The binder covers a mostly helical surface of a YrhK domain-containing protein from Paenibacillus, where a patch of leucine and isoleucine side chains lies beside a cluster of acidic ones. Every effect on binding described here comes from a calculation on a modelled structure, and none from an experiment.

Target sequence: MKVYNKHYIKACESFLYMTTDDIIARQLRSENRLLVNEYLVKIGTLVFMGAFFLTSNLVVPSELSFIRWSLSEIIIYIGLLYFASRSSKRCRAFSDAAEIMLQFDTEEARRTYFDEKLRHQL

Starting nanobody: QVQLVESGGALVQPGGSLRLSCAASGFFDINFRIRWYRQAPGKEREWVAYIARAGDRTSYEDSVKGRFTISRDDARNTVYLQMNSLKPEDTAVYYCAKPEVRDGGKYYLSWGQGTQVTVSS

The two are predicted to dock like this:
């Protein structure tokens, strides 16, 4: 038995009330967000590496100041990774749901598929 | 307006491999997102695979995961579907498709003509 991601099931449900045009537009937005998230992680990693290098190589008043700055940099970076990961999980689910719903030409066929395969997992 | 031309369909034995190509002619759009669908005789069209414009993200229908691989060659404006461990249930006409904007600003899926894949002894 396949257990689907909650975001995927909710996306499929939302597409039941959309036109084909709207589904494609929504998928394109989700895919663009995935690309943005990819760049945010790459750029954020470079910024983190630069900040950590400066903290490690600058003269600081004490070891406690170094520890505080280093922890702050790590916490911010972990927050970025968490945010990007959660946003990307949702967006991938929407894009995959769109691919499945676009295989059907009619609203009736989409409802039939959802009722048979996915509704019991809500 | 970009046309999509599928090729590479053939008759193969079960367990065999085949690579399909989807060539784009005309103006190439970097936002160009390609998906493969297939339709067996007497059945509804089903989604197979999808590739994002950057080629970094792919996604597959459950029955083909681990057997099929979608890829793109931007220099040749071509998307490939590598199909391994083929089964008789993979027999279908395979279509590639992309989103297209028509008069009125609405999106549609633009389809190629399809290529026949037959998996049989």
């Amino acid at each position: 038995m396949k257990v689907y991601n909650k975001h995927y099931i909710k996306a499929c449900e939302s597409f039941l009330y959309m036109t084909t045009d709207d589904i494609i537009a929504r998928q394109l937005r989700s895919e663009n967000r995935l690309l943005v998230n990819e760049y945010l992680v790459k750029i954020g990693t470079l910024v983190f590496m630069g900040a950590f290098f400066l903290t490690s190589n600058l003269v600081v008043p004490s070891e406690l100041s170094f520890i505080r700055w280093s922890l702050s940099e790590i916490i911010i970076y972990i927050g970025l990774l968490y945010f990007a990961s959660r946003s990307s999980k949702r967006c991938r689910a929407f894009s995959d749901a769109a691919e499945i719903m676009l295989q059907f030409d009619t609203e009736e066929a989409r409802r039939t598929y959802f009722d048979e395969k996915l509704r019991h997992q809500l | 307006q970009v046309q999509l031309v599928e090729s590479g369909g053939a008759l193969v034995q079960p367990g065999g491999s085949l690579r399909l190509s989807c060539a784009a002619s005309g103006f190439f759009d970097i936002n160009f997102r390609i998906r493969w669908y297939r339709q067996a005789p007497g059945k509804e069209r089903e989604w197979v695979a999808y590739i994002a414009r950057a080629g970094d993200r792919t996604s597959y229908e459950d029955s083909v995961k681990g057997r099929f691989t979608i890829s793109r060659d931007d220099a040749r404006n071509t998307v490939y579907l590598q199909m391994n461990s083929l089964k008789p249930e993979d027999t279908a006409v395979y279509y590639c498709a992309k989103p297209e904007v028509r008069d009125g600003g609405k999106y549609y899926l633009s389809w190629g003509q399809g290529t026949q894949v037959t998996v049989s002894s």

Numbering is sequential along each chain, with no antibody scheme applied. In the binder's CDR3, Tyr107 and Leu109 cover target Ile24, Ala25, Leu28 and Leu102. Binder Arg35, Tyr37 and Trp47 gather around target Glu99, while CDR2 faces target Glu31, Ser95 and Asp96. Each mutant is compared with the parent sequence, the best design so far, and every substitution is in the binder.

## Mutant 1: positions 35 and 107

Arg35Tyr/Tyr107Val, in CDR1 and CDR3, sharply decreases predicted affinity. In the parent sequence, Arg35 forms a salt bridge with target Glu99 and a hydrogen bond to Gln27, while Tyr107 lies across the hydrophobic patch. The mutant cannot be placed reliably, and the two effects cannot be separated.

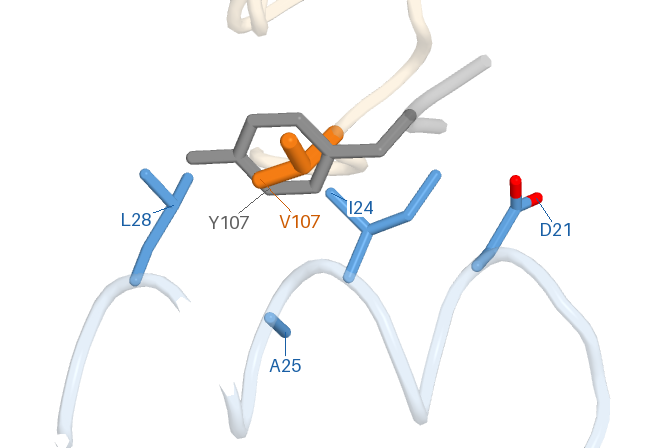
Tyr107Val, with the old side chain gray, the new one orange, and target Asp21, Ile24, Ala25 and Leu28 blue. Only one of the repeated predictions is pictured each time, with dashes for its possible hydrogen bonds; the text counts only contacts that most of the models share.

## Mutant 2: position 109

With Leu109Ser in CDR3, predicted affinity decreases greatly. Leucine rests against target Ile24 and Leu102, which a small polar serine probably cannot cover, although the mutant's binding geometry is uncertain.

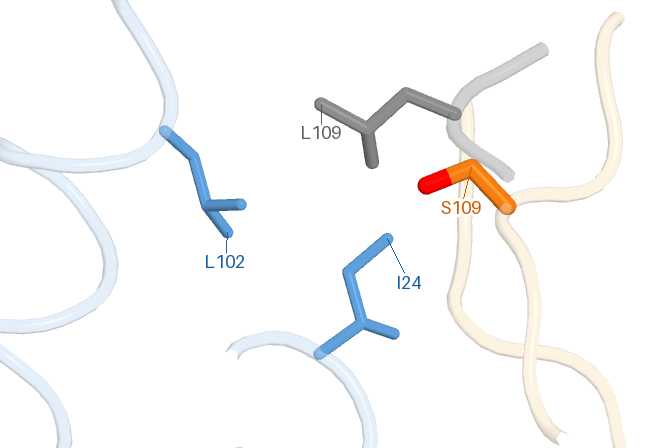
Leu109Ser beside target Ile24 and Leu102.

## Mutant 3: positions 105 and 106

Gly105Asp/Lys106Ser in CDR3 brings a large decrease in predicted affinity. The original lysine leans on target Asp21, and the glycine grazes it. Removing a positive charge and adding a negative one near this aspartate may cause repulsion, but no dependable model of the mutant complex confirms this.

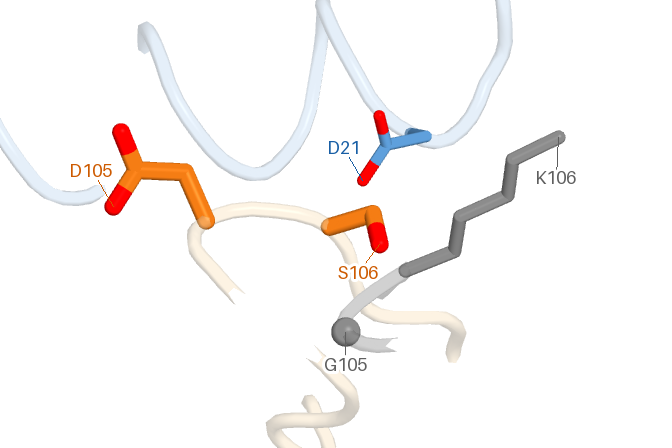
Gly105Asp/Lys106Ser near target Asp21, superimposed on the parent's pose.

## Mutant 4: position 107

Predicted affinity decreases with Tyr107Gly. Glycine keeps a backbone hydrogen bond to target Asp21 but loses the ring's packing against Ile24, Ala25 and Leu28. The binder shifts and, despite some new contacts, its Tyr37 stops hydrogen bonding to target Glu99. The ring may therefore help position the whole interface.

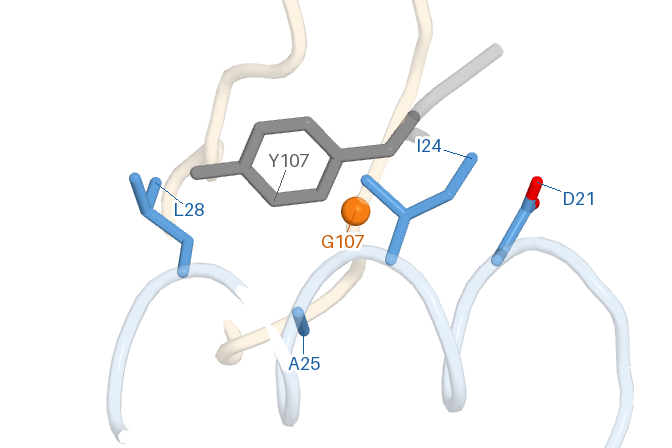
Tyr107Gly with target Asp21, Ile24, Ala25 and Leu28.

## Mutant 5: position 57

Arg57Trp in CDR2 leaves predicted affinity essentially unchanged. Arginine's salt bridges to target Glu31 and Asp96 give way to ring packing against Arg92, Ser95 and Asp96, while binder Arg33 picks up target Glu31. Gains and losses seem to balance, and the parent sequence stays.

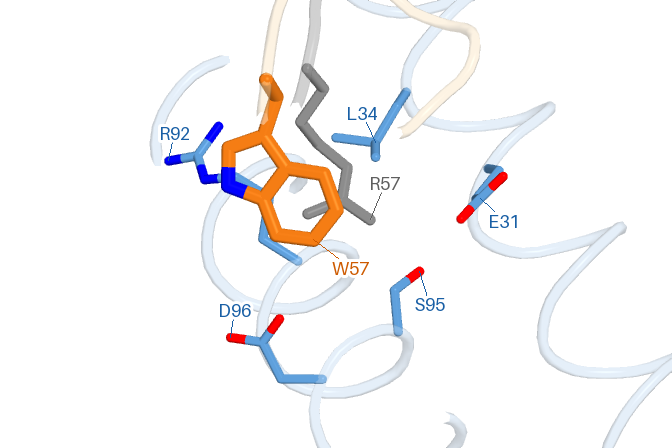
Arg57Trp among target Glu31, Leu34, Arg92, Ser95 and Asp96.

## Mutant 6: position 57

Arg57Gly decreases predicted affinity. The same salt bridges disappear, and glycine only brushes target Arg92. Binder Arg33 again pairs with target Glu31 but lets go of Leu28 and Asn32. Position 57 apparently needs a side chain that makes contact, though not necessarily a charged one.

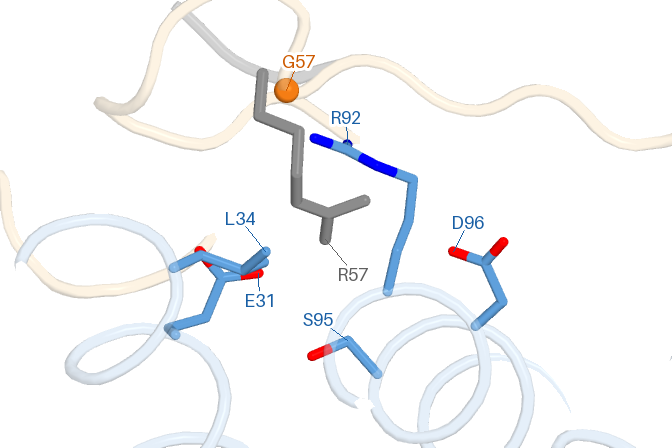
Arg57Gly facing target Glu31, Leu34, Arg92, Ser95 and Asp96.

## Mutant 7: positions 33 and 52

Arg33Ile/Ala52Gly, in CDR1 and CDR2, increases predicted affinity and becomes the parent sequence. Isoleucine gives up arginine's hydrogen bond to target Asn32 and fits against Leu28 and Glu31, where even the glutamate offers nonpolar carbons. Position 52 hardly reaches the target in either form. Binder Tyr50 also gains hydrogen bonds to target Ser95 and Asp96, and either substitution could contribute.

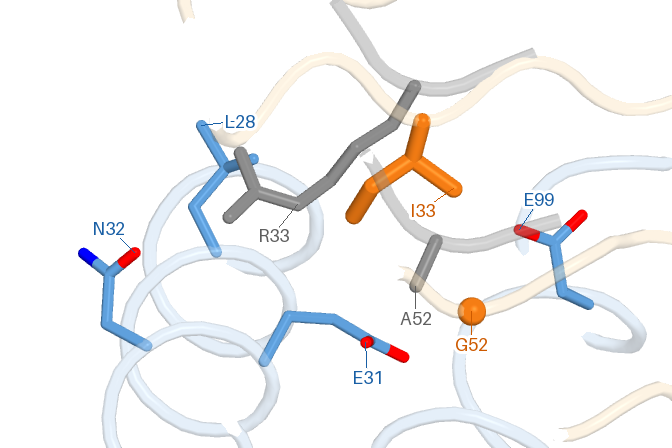
Arg33Ile/Ala52Gly with target Leu28, Glu31, Asn32 and Glu99.

## Mutant 8: positions 33 and 52

Predicted affinity decreases steeply with Ile33Arg/Gly52Lys. Arginine recovers its hydrogen bond to target Asn32, lysine presses against target Glu31 without forming a salt bridge, and binder Tyr50 loses its packing with target Ser95. Two long cationic side chains may crowd this region.

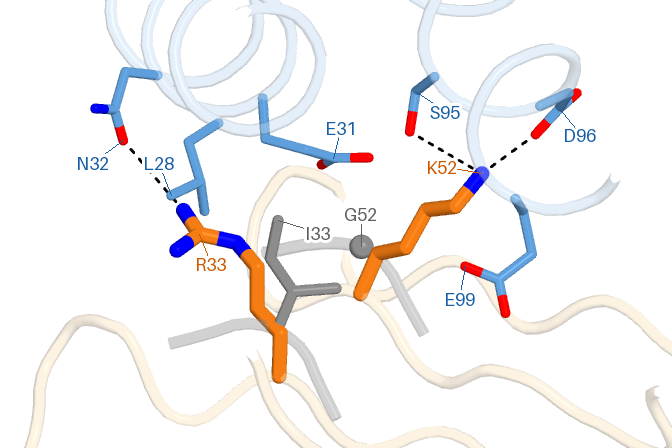
Ile33Arg/Gly52Lys near target Leu28, Glu31, Asn32 and Ser95.

## Mutant 9: positions 50 and 55

Tyr50Lys/Gly55Ile in CDR2 increases predicted affinity, and both substitutions are carried forward. Like tyrosine, lysine hydrogen bonds to target Ser95 and lies against Glu99, but it adds salt bridges to Glu31 and Asp96. Ile55 only skims target Glu38 and Lys42. Charge pairing by Lys50 is the likelier explanation, although it is not tested alone.

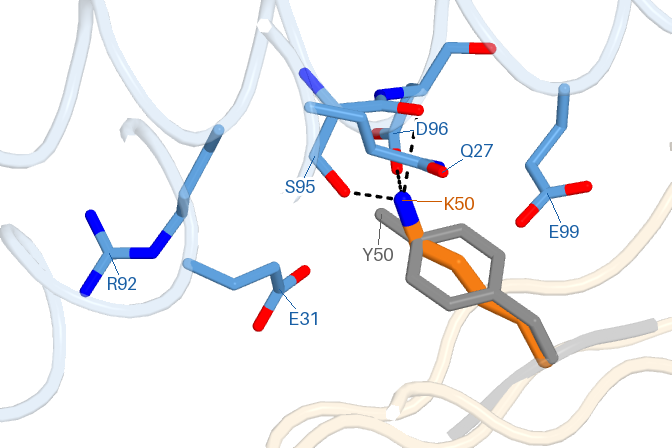
Tyr50Lys among target Glu31, Ser95, Asp96 and Glu99.

## Mutant 10: positions 33 and 55

For Ile33Asn/Ile55Gly, predicted affinity decreases. Asparagine hydrogen bonds to target Glu31 but lacks the packing that isoleucine now makes with Gln27 and Leu28. Position 55 is marginal before and after, so lost nonpolar contact at 33 is a plausible cause.

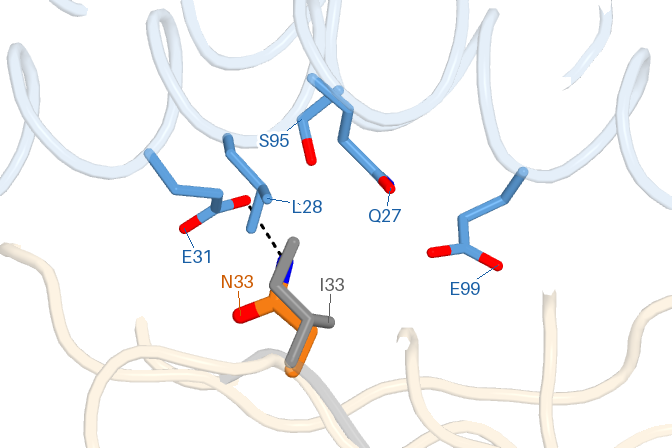
Ile33Asn beside target Gln27, Leu28 and Glu31.

## Mutant 11: position 33

Ile33Arg alone decreases predicted affinity. Arginine still touches target Leu28 and adds a salt bridge to Glu31 and a hydrogen bond to Asn32, but forfeits packing against Gln27 and Glu31. Burying a charge means stripping water from it, a cost these polar contacts may not repay.

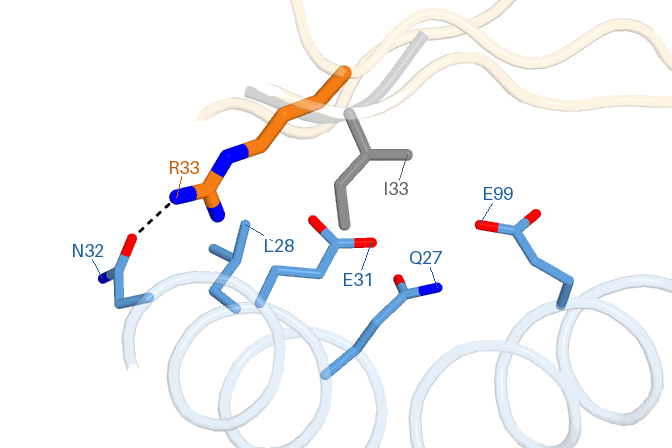
Ile33Arg with target Gln27, Leu28, Glu31 and Asn32.

## Mutant 12: position 109

A large decrease in predicted affinity follows Leu109Thr. The shorter threonine scarcely reaches target Ile24 and loses Leu102, while binder Tyr37 and Arg45 lose hydrogen bonds to the target backbone. Together with the serine mutant, this suggests a need for leucine's nonpolar reach.

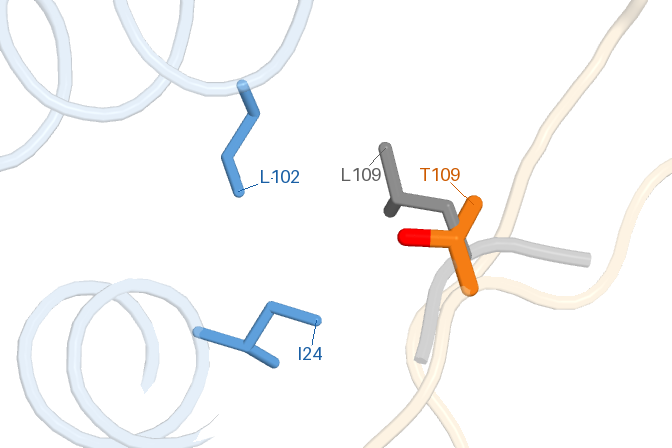
Leu109Thr next to target Ile24 and Leu102.

## Mutant 13: positions 35 and 50

Arg35Tyr/Lys50Tyr strongly decreases predicted affinity. The tyrosines hydrogen bond to target Gln27, Glu31 and Ser95, but the salt bridges from these positions to Glu31, Asp96 and Glu99 vanish. Binder Tyr37 and Ser59 also lose hydrogen bonds. Neutral rings seem poor substitutes for this pair of cations at an acidic surface.

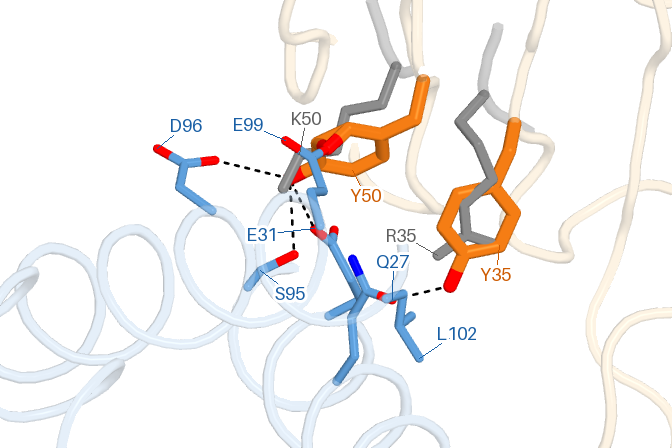
Arg35Tyr/Lys50Tyr facing target Gln27, Glu31, Ser95, Asp96, Glu99 and Leu102.

## Mutant 14: positions 53 and 99

Predicted affinity holds steady with Arg53Lys/Pro99Val, in CDR2 and CDR3, and neither is kept. Lysine loses arginine's faint contacts with target Glu31, Asn32 and Leu35. Valine meets target Ile24 where proline met Leu28, perhaps an even hydrophobic trade.

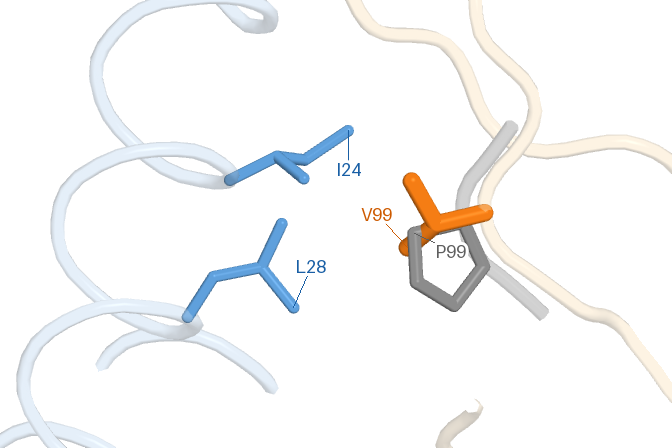
Pro99Val near target Ile24 and Leu28.

## Mutant 15: positions 33 and 55

Ile33Val/Ile55Tyr makes little difference to predicted affinity, so the parent sequence stands. Valine retains packing only with target Glu31, tyrosine just grazes Glu38, and binder Lys50 loses its salt bridge to Glu31. The contacts do not explain why these losses are tolerated.

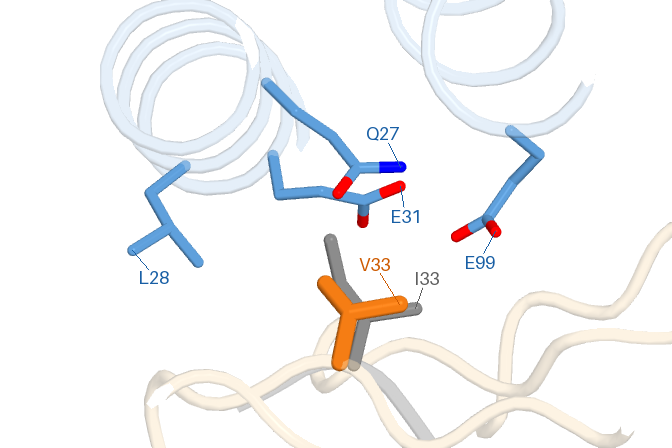
Ile33Val with target Gln27, Leu28, Glu31 and Glu99.

## Mutant 16: position 99

With Pro99Ala, predicted affinity is about the same, and proline is retained. Alanine gives up contact with target Leu28 and only approaches Ile24, suggesting that this side chain contributes little.

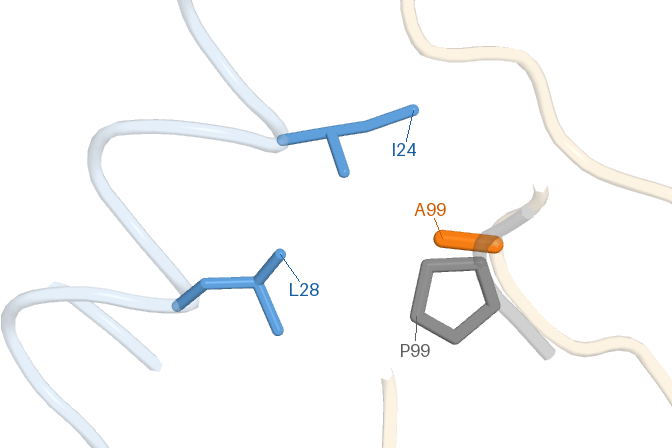
Pro99Ala beside target Ile24 and Leu28.

## Mutant 17: positions 33 and 53

Ile33Arg/Arg53His decreases predicted affinity by a wide margin. Arg33 again trades packing for polar contacts with target Glu31 and Asn32, and histidine settles against target Leu35. The loss exceeds that of Ile33Arg alone, which implicates histidine in this combination, though its contacts offer no reason.

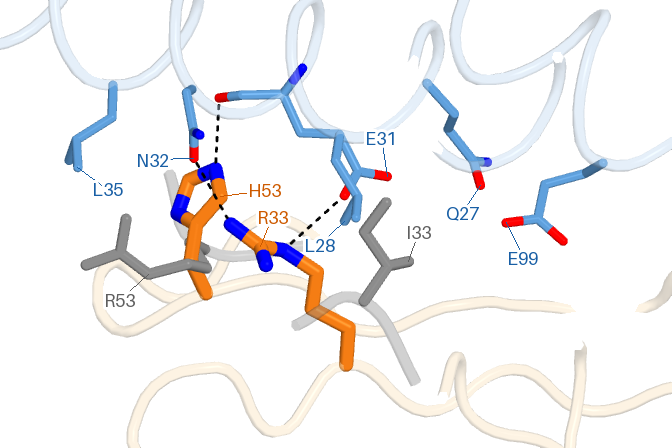
Ile33Arg/Arg53His among target Leu28, Glu31, Asn32 and Leu35.

## Mutant 18: position 57

Predicted affinity increases with Arg57Asn, which is kept. In this parent sequence, arginine pairs with target Asp96 but sits near the like charge of target Arg92. Asparagine instead hydrogen bonds to target Glu31, and binder Ala54 takes over the contact with target Leu34. With binder Lys50 already serving the acidic cluster, a neutral side chain probably relieves repulsion at little cost.

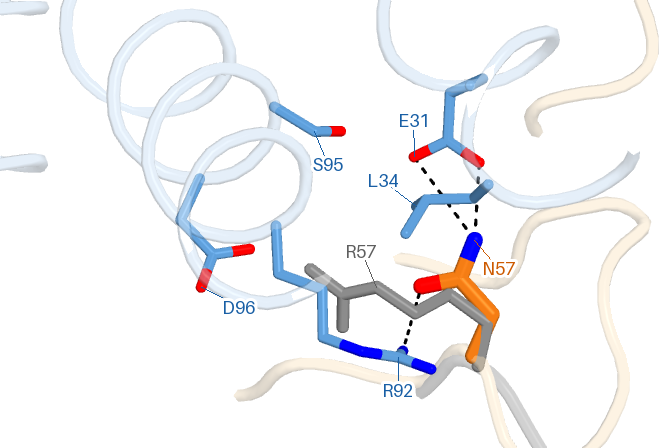
Arg57Asn with target Glu31, Leu34, Arg92, Ser95 and Asp96.

## What the target wants

The best design in the series carries Arg33Ile/Tyr50Lys/Ala52Gly/Gly55Ile/Arg57Asn. Its predicted affinity is far above that of the start, and its interface is modelled with moderate confidence.

Final sequence: QVQLVESGGALVQPGGSLRLSCAASGFFDINFIIRWYRQAPGKEREWVAKIGRAIDNTSYEDSVKGRFTISRDDARNTVYLQMNSLKPEDTAVYYCAKPEVRDGGKYYLSWGQGTQVTVSS

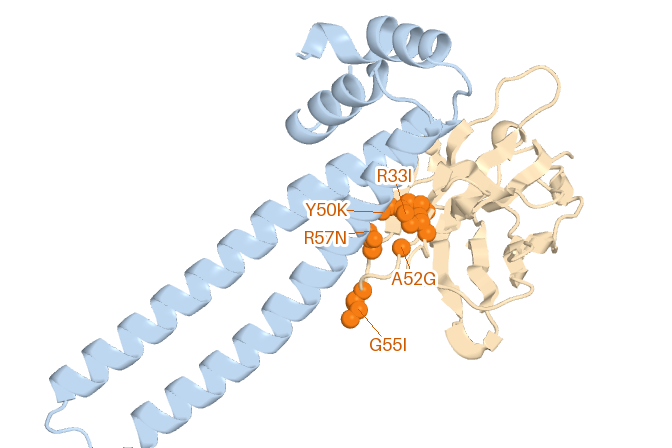
The final complex, with the target pale blue, the binder pale orange, and side chains that differ from the start as orange spheres.

Over the target's hydrophobic patch, the predictions favor large side chains, namely binder Tyr107 and Leu109. At the acidic cluster they favor well-placed cations, with binder Arg35 at target Glu99 and binder Lys50 at target Glu31, although that evidence comes from paired substitutions. Framework Tyr37, Arg45 and Trp47 hold the target stretch from Glu99 to Asp105 but are never varied.

Elsewhere on the binder, the predictions prefer a compact, branched nonpolar residue at 33 and, alongside Lys50, a neutral hydrogen-bonding one at 57. Position 99 tolerates several small nonpolar side chains, and separate benefits of Gly52 and Ile55 remain unproven. The computed results argue against small polar residues at 109, glycine at 57 or 107, and a more negative CDR3 near target Asp21. They also disfavor arginine at 33, especially with lysine at 52 or histidine at 53, so even this acidic surface appears to reward positive charge only where it fits.